Editing a nanobody against a Pseudomonas DUF1652 protein

The target is a DUF1652 domain-containing protein from Pseudomonas: MELCRNVESAFLPLRCACRIPDGRFMTIQILAEGSDNVELTVVGIDIGNLGDAQRINQLVSDICFDYELARDGDDTSPTGYSPNLLHR

The starting nanobody, numbered sequentially along its chain, is: QVQLVESGGGLVQAGGSLRLSCAASERTFSIGSMGWFRQAPGKEREFVAAISWNIDRTDYADSVKGRFTISRDNNKNTISLQMNSLKPEDTAVYYCAADRRVFPTTRPEEYDHWGQGTQVTVSS

Structure prediction before any mutation:
């Protein structure tokens, strides 16, 4: 099973690209709505801590929450995104 | 539970340099941000510098910009503060702080975890 595919699926409908270039630290690039432009690059995620679905879901929830806070407080970000991922 | 241990403080002459280190015990996710704050006698704790573990973001207080450099080592769960061109007004207890937010903040009340502090004394 592909860890990156699981993480990418957990982010939906928020699109991201997930990779582990060194086999240990995951990088997640969150993409802008309606394009392939990268809005946020999150690095340094130790995959040794992602051994089950519950940990993956917690990671995704934390990043989505921080991303939504940054969008709301960052006047340079596009508006209109609906973050249904964070309402629980 | 995160535990933070500072090191590298000491006595140095004005114009000198010190490098502070802070080791974090928590290894789960390595997600969040860390910072350095300082407190001189009779003053409030003030922001010095902060760094994210996970995004390319560093923040500095205006008073240290250009002189201090914050860095991180994700493999060792440590952050460092290289302090150059030190002045007597940099004399303070320096505290390492950690928060779970990926985006660093300059407000000390938003940091959940604090070290015990390390004394930096800059003599004229």
């Amino acid at each position: 099973m592909e860890l990156c595919r699981n993480v990418e699926s957990a982010f939906l409908p928020l699109r991201c690209a997930c990779r582990i270039p060194d086999g240990r630290f995951m990088t997640i690039q969150i993409l802008a709505e309606g394009s392939d432009n990268v809005e946020l690059t999150v690095v340094g995620i130790d995959i040794g801590n992602l051994g089950d679905a519950q940990r993956i879901n917690q990671l995704v929830s934390d990043i989505c929450f921080d991303y939504e806070l940054a969008r709301d407080g960052d006047d340079t970000s596009p508006t209109g995104y609906s973050p249904n991922l964070l309402h629980r | 539970q995160v535990q933070l241990v500072e090191s590298g403080g000491g006595l140095v002459q004005a114009g000198g340099s010190l490098r502070l280190s802070c080791a974090a015990s928590e290894r789960t996710f390595s997600i969040g941000s860390m910072g350095w704050f300082r407190q001189a006698p009779g003053k409030e704790r003030e922001f010095v510098a902060a760094i994210s573990w996970n995004i390319d973001r560093t923040d500095y207080a205006d008073s240290v910009k250009g002189r201090f450099t914050i860095s991180r080592d994700n493999n060792k769960n440590t952050i460092s503060l290289q302090m150059n061109s030190l002045k007597p007004e940099d004399t303070a207890v320096y505290y390492c702080a950690a928060d779970r937010r990926v985006f660093p903040t300059t407000r000390p009340e938003e940091y959940d975890h604090w070290g015990q502090g390390t004394q930096v004394t800059v003599s004229s």

All structures and binding outcomes here are computed predictions, not measurements.

The first variant puts glycine in place of Ser30, a CDR1 residue that only grazes the target's Gly44 and Asn49. The target is predicted to be engaged about as well as by the parent, which is kept. Glycine makes the same glancing contacts, and the binder's Phe29 now rests on Asn49, so the serine side chain seems to contribute little.

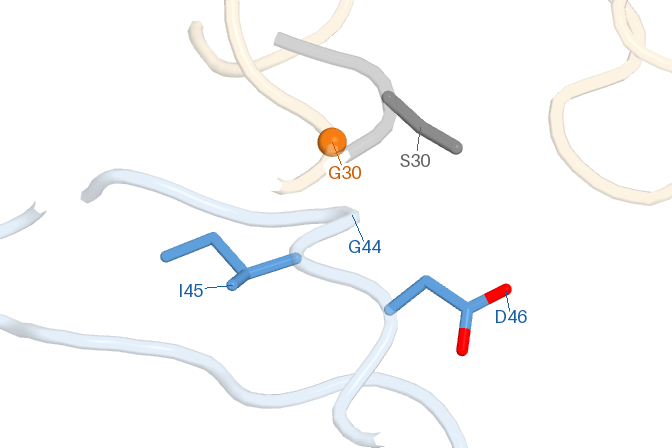
Glycine in place of Ser30 near target Gly44, Ile45 and Asp46, with the old side chain gray, the new residue orange and target residues blue. The close-ups each come from a single predicted structure, whose polar contacts are dashed; the text counts only contacts that most of the models share.

Next comes arginine in place of Phe103 in CDR3, whose ring lies against the target's Leu40, Asp66 and Ala70. This edit makes the nanobody bind worse in the prediction and is dropped. The variant cannot be placed reliably on the target. Arginine might seem a natural partner for Asp66, but leucine and alanine probably make poor surroundings for its charge.

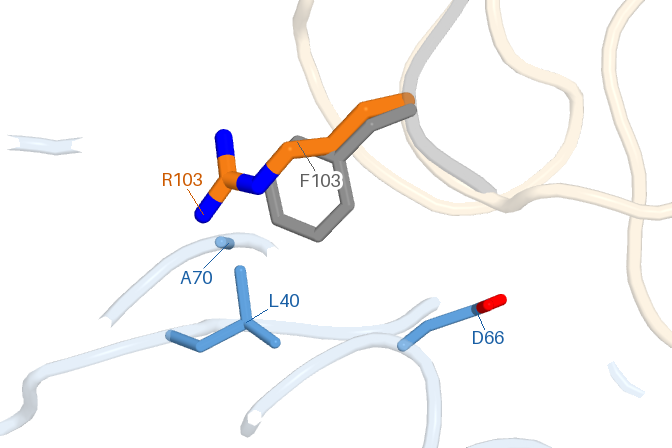
Arginine in place of Phe103, laid onto the parent's pose, with target Leu40, Asp66 and Ala70.

Glutamine in place of Arg101 changes a CDR3 residue that just brushes the target's Asp66. Computationally, this variant binds less well than the parent, which stays. No dependable pose emerges, though losing a positive charge near an acidic residue could matter even without close contact.

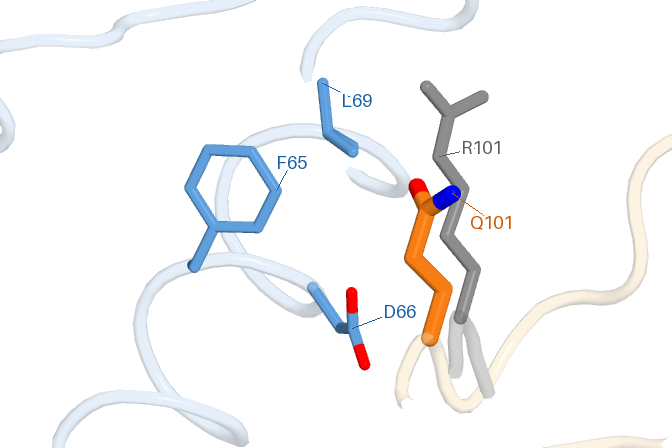
Glutamine in place of Arg101, with target Phe65, Asp66 and Leu69.

Valine in place of Asp99 alters a CDR3 position with no stable hold on the target. With it installed, the nanobody is expected to be a better binder, and it becomes the parent. Valine makes no lasting contact either, but the binder's Ile31 now packs against the target's Asp62, and its Arg101 against Asp66. The effect looks indirect: removing the carboxylate may reshape the loop or ease repulsion from those aspartates.

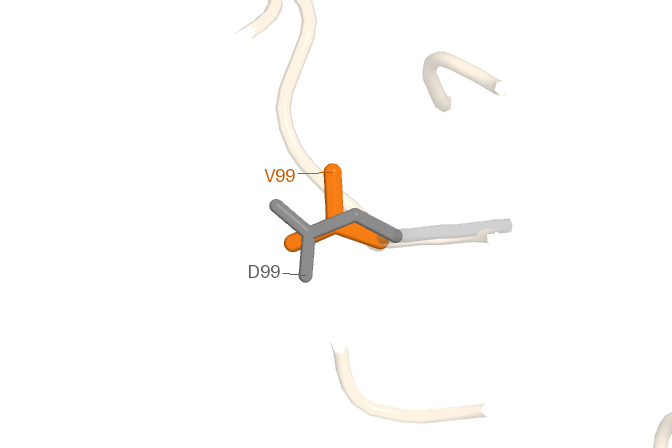
Valine in place of Asp99, with no target residue close enough to be drawn.

Two edits now come together, arginine in place of Ile31 in CDR1 and glutamate in place of Asn54 in CDR2. Ile31 sits against the target's helical Asp62 and Ile63, while Asn54 touches its Val42 and hydrogen-bonds to the backbone of Val43. Predicted engagement is far worse than the parent's, and neither edit is kept. The binding geometry becomes uncertain. Both edits put charge beside hydrophobic target residues, and either could be responsible.

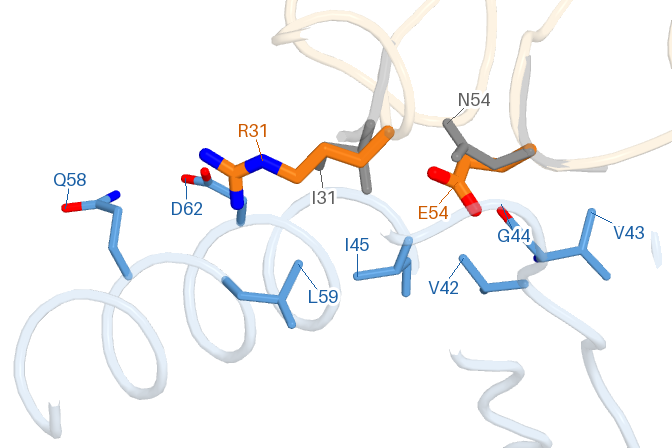
Arginine in place of Ile31 and glutamate in place of Asn54, laid onto the parent's pose, with target residues including Val42, Val43, Leu59 and Asp62.

Another pair puts glycine in place of Arg57 in CDR2 and leucine in place of Val102 in CDR3. Arg57 has no persistent contact, and Val102 hydrogen-bonds through its backbone to the target's Asp66. Together the edits make the nanobody bind far better in the prediction, and both pass into the new parent. Leu102 keeps the hydrogen bond and packs against the target's Val42, Ile63 and Asp66, while Gly57 makes no steady contact. The pose shifts: the binder's Phe103 reaches the target's Tyr81 and Leu85, its Thr105 bonds to the backbone of Thr79, and its Asn54 stops packing on Val42. The longer leucine plausibly fills a hydrophobic patch that valine cannot reach, although glycine may help permit the shift.

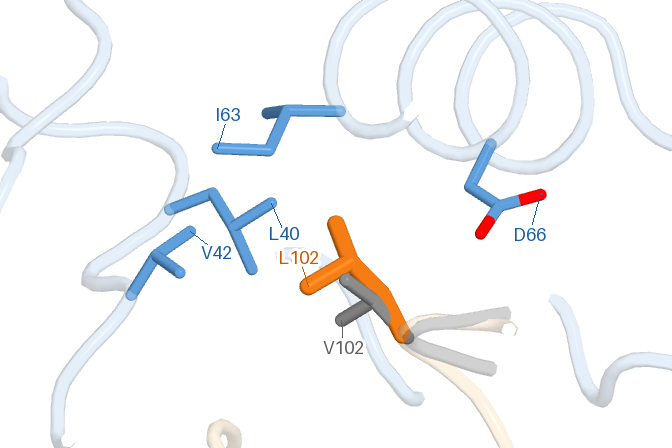
Leucine in place of Val102, with target Leu40, Val42, Ile63 and Asp66.

The next variant has aspartate in place of Arg27 in CDR1 and phenylalanine in place of Arg101. Arg27 skims the target's Asp46 and Asn49, whereas Arg101 by now both packs against Asp66 and forms a salt bridge with it. Computationally, the variant binds far less favorably than the parent and is set aside. Its placement is unresolved. The lost salt bridge is a reasonable suspect, but the charge reversal at 27 may also contribute.

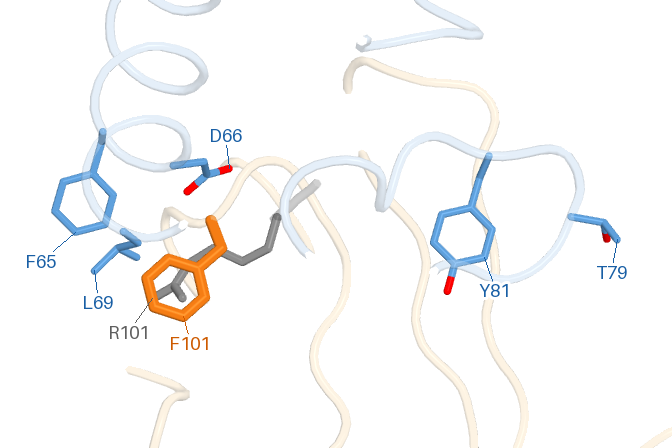
Phenylalanine in place of Arg101, with target Phe65, Asp66, Leu69, Thr79 and Tyr81.

Threonine in place of Ile31 is paired with lysine in place of Arg100 in CDR3. Ile31 touches the target's Asp62 and Ile63, and Arg100 lies against Asp62 in a salt bridge. This nanobody is expected to be an inferior binder, so the parent stands. Lysine preserves both the packing and the bridge, while threonine retains only Ile63. That suggests thinner packing at 31, though lysine may also be an imperfect substitute for arginine's broad guanidinium group.

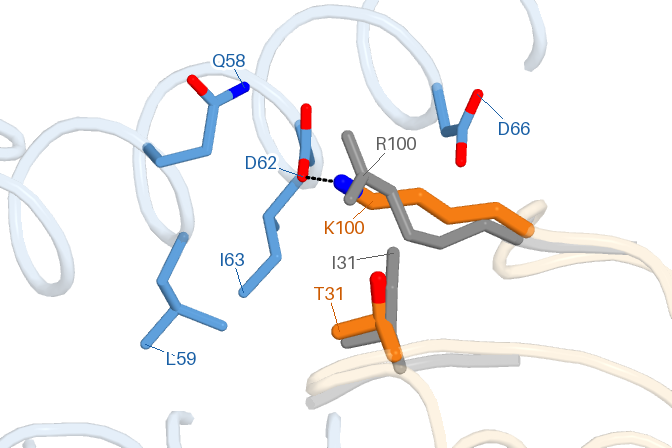
Threonine in place of Ile31 and lysine in place of Arg100, with target residues including Leu59, Asp62 and Ile63.

Serine in place of Ile55 comes with alanine in place of Arg101. Ile55, in CDR2, covers Leu40 and Val42 on a target strand, and Arg101 pairs with the target's Asp66. With these edits, the target is predicted to be engaged far worse than by the parent, and both are discarded. There is no trustworthy pose to inspect. The shorter side chains presumably give up a hydrophobic contact and a salt bridge, in shares that cannot be separated.

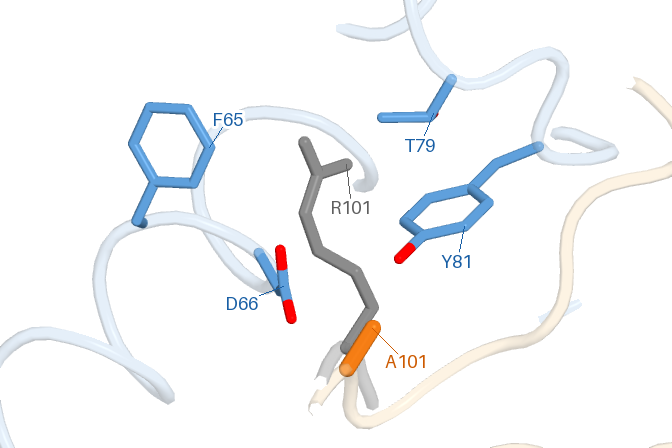
Alanine in place of Arg101, laid onto the parent's pose, with target Phe65, Asp66, Thr79 and Tyr81.

Glycine in place of Leu102 removes the side chain lying among the target's Val42, Ile63 and Asp66. This edit alone makes modelled binding far worse, and leucine stays. The variant finds no convincing position on the target. Glycine could in principle still make the backbone hydrogen bond, so the likely cost is lost packing, perhaps compounded by a floppier loop.

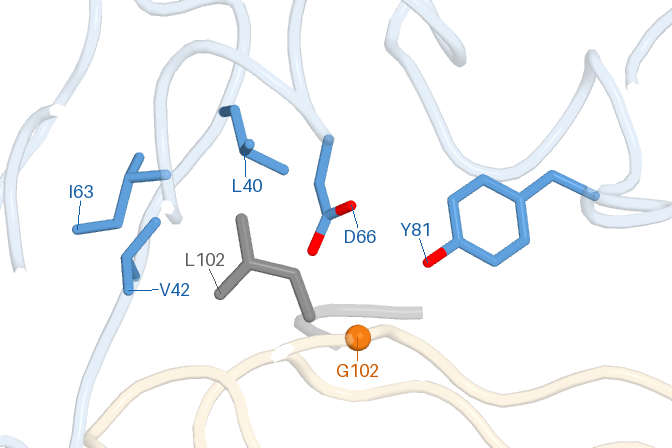
Glycine in place of Leu102, laid onto the parent's pose, with target Leu40, Val42, Ile63, Asp66 and Tyr81.

Glycine in place of Ser30 returns, now with histidine in place of Arg101. Ser30 lightly touches the target's Gly44, Ile45, Asn49 and Leu59, and Arg101 holds its salt bridge to Asp66. Computationally, the variant binds more favorably than the parent and replaces it, carrying both edits forward. Gly30 keeps the same faint contacts, while His101 packs against the target's Phe65 and Asp66 and hydrogen-bonds to the latter. The binder's Asn54 regains Val42, its Phe103 leaves Leu40, and its Thr105 and Arg107 lose hydrogen bonds to the target backbone at Thr79 and Pro78. Since Gly30 made little difference in an earlier parent, histidine is the likelier contributor, perhaps because it offers Phe65 a ring and Asp66 a polar partner. It is not tested alone, however.

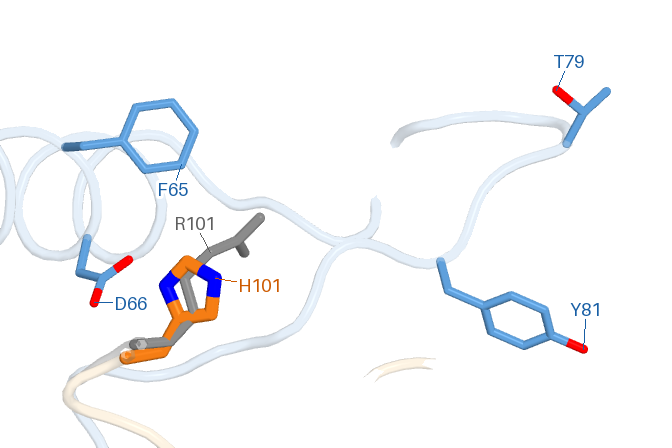
Histidine in place of Arg101, with target Phe65, Asp66, Thr79 and Tyr81.

Arginine in place of Gly57 is then combined with methionine in place of Phe103. Gly57 has no regular partner, and Phe103 rests on the target's Asp66, Ala70 and Leu85. With both installed, the nanobody is expected to be a poorer binder, and the parent is retained. Neither new residue holds a stable contact. The binder's Leu102 loses the target's Ile63, although its Arg100 gains packing on Asp62. Removing the ring may loosen this part of CDR3, but the pair cannot establish that.

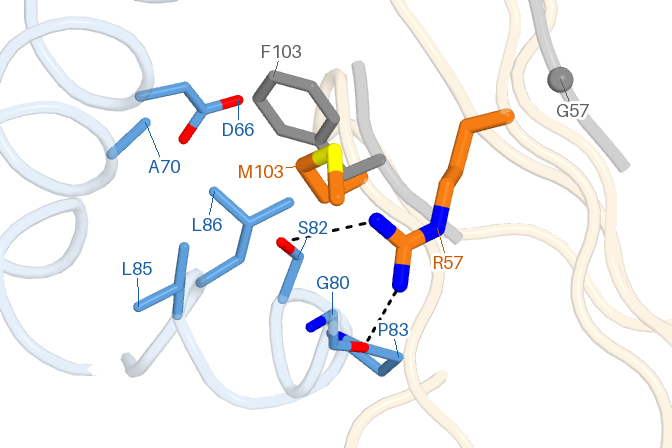
Methionine in place of Phe103 and arginine in place of Gly57, with target residues including Asp66, Ala70, Leu85 and Leu86.

Methionine in place of Phe103 is also tried by itself, replacing the same ring contacts. Predicted engagement is again worse than the parent's, so phenylalanine stays. Methionine reaches the target's Ala70, Tyr81, Leu85 and Leu86 but not Asp66, and the binder's Leu102 again loses Ile63. This edit is thus enough to cause a predicted loss, possibly because a rigid ring supports the neighboring leucine better than a flexible chain does.

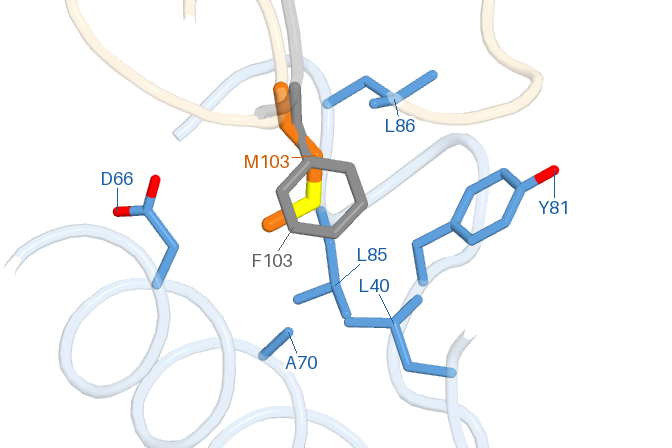
Methionine in place of Phe103, with target Leu40, Asp66, Ala70, Tyr81, Leu85 and Leu86.

Lysine in place of Arg27 changes a residue now in marginal contact with the target's Phe25 and Gly44. The edit leaves predicted binding about the same and is not adopted. Lysine makes no sustained contact, which fits a peripheral position where either basic side chain will serve.

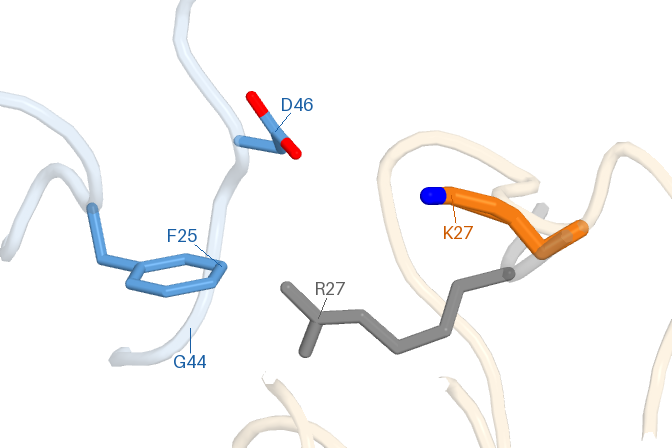
Lysine in place of Arg27, with target Phe25, Gly44 and Asp46.

Arginine in place of Gly57 appears again, with proline in place of Leu102. Gly57 has no steady contact, while Leu102 packs against the target's Val42, Ile63 and Asp66 and makes its backbone bond to Asp66. Computationally, this variant binds far less well than the parent and is rejected. No reliable pose results. Proline lacks both an amide hydrogen and leucine's reach, which could explain the loss, though a contribution from Arg57 cannot be excluded.

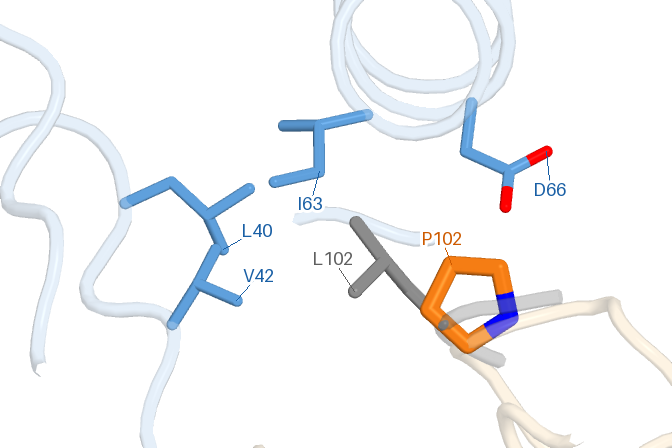
Proline in place of Leu102, laid onto the parent's pose, with target Leu40, Val42, Ile63 and Asp66.

Methionine in place of Phe103 is next joined by aspartate in place of Glu110 in CDR3. The ring lies on the target's Asp66, Ala70 and Leu85, and Glu110 has no consistent contact. The nanobody is expected to be an inferior binder, and neither edit is kept. Methionine meets the target's Ala70, Tyr81, Pro83 and Leu86, while the target's Thr79 is grazed by the binder's Asp110 and packed against by its Arg107. These contacts apparently do not make up for the ring.

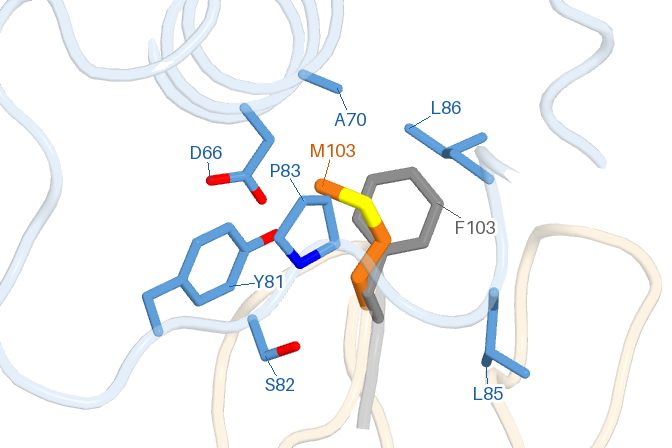
Methionine in place of Phe103, with target residues including Asp66, Ala70, Tyr81, Pro83 and Leu86.

The best design overall carries Gly30, Gly57, Val99, His101 and Leu102. It has a confidently modelled interface and is predicted to bind far better than the starting nanobody.

Its sequence is: QVQLVESGGGLVQAGGSLRLSCAASERTFGIGSMGWFRQAPGKEREFVAAISWNIDGTDYADSVKGRFTISRDNNKNTISLQMNSLKPEDTAVYYCAAVRHLFPTTRPEEYDHWGQGTQVTVSS

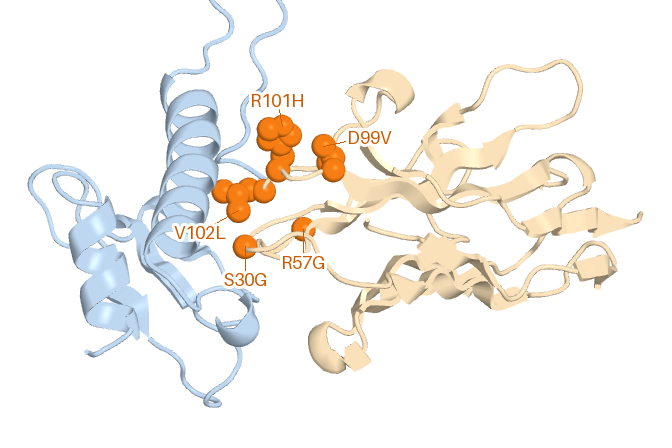
The whole final complex, with the target pale blue, the binder pale orange and side chains that differ from the start as orange spheres.

The predictions favor a binder whose CDR3 follows the target's helical surface from Asp62 to Ala70. On the binder, that means arginine at 100 to pair with Asp62, histidine at 101 to meet Phe65 and hydrogen-bond to Asp66, leucine at 102 to cover Val42 and Ile63 while its backbone bonds to Asp66, and phenylalanine at 103 against Asp66, Ala70 and Leu85. Around this core, the binder's Ile31 adds packing on the helix, its Ile55 covers Leu40, its Asn54 bonds to the backbone of Val43, and its framework Asn74 rests on Phe25. Valine is preferred to aspartate at binder position 99, apparently indirectly, while 27 and 30 tolerate modest changes.

The predictions disfavor stripping the side chain from binder position 102, replacing the ring at 103 with arginine or methionine, and putting glutamine at 101. On the less direct evidence of paired edits, they also argue against proline at 102, alanine or phenylalanine at 101, charges at 31 and 54, and small polar residues in place of the isoleucines at 31 and 55.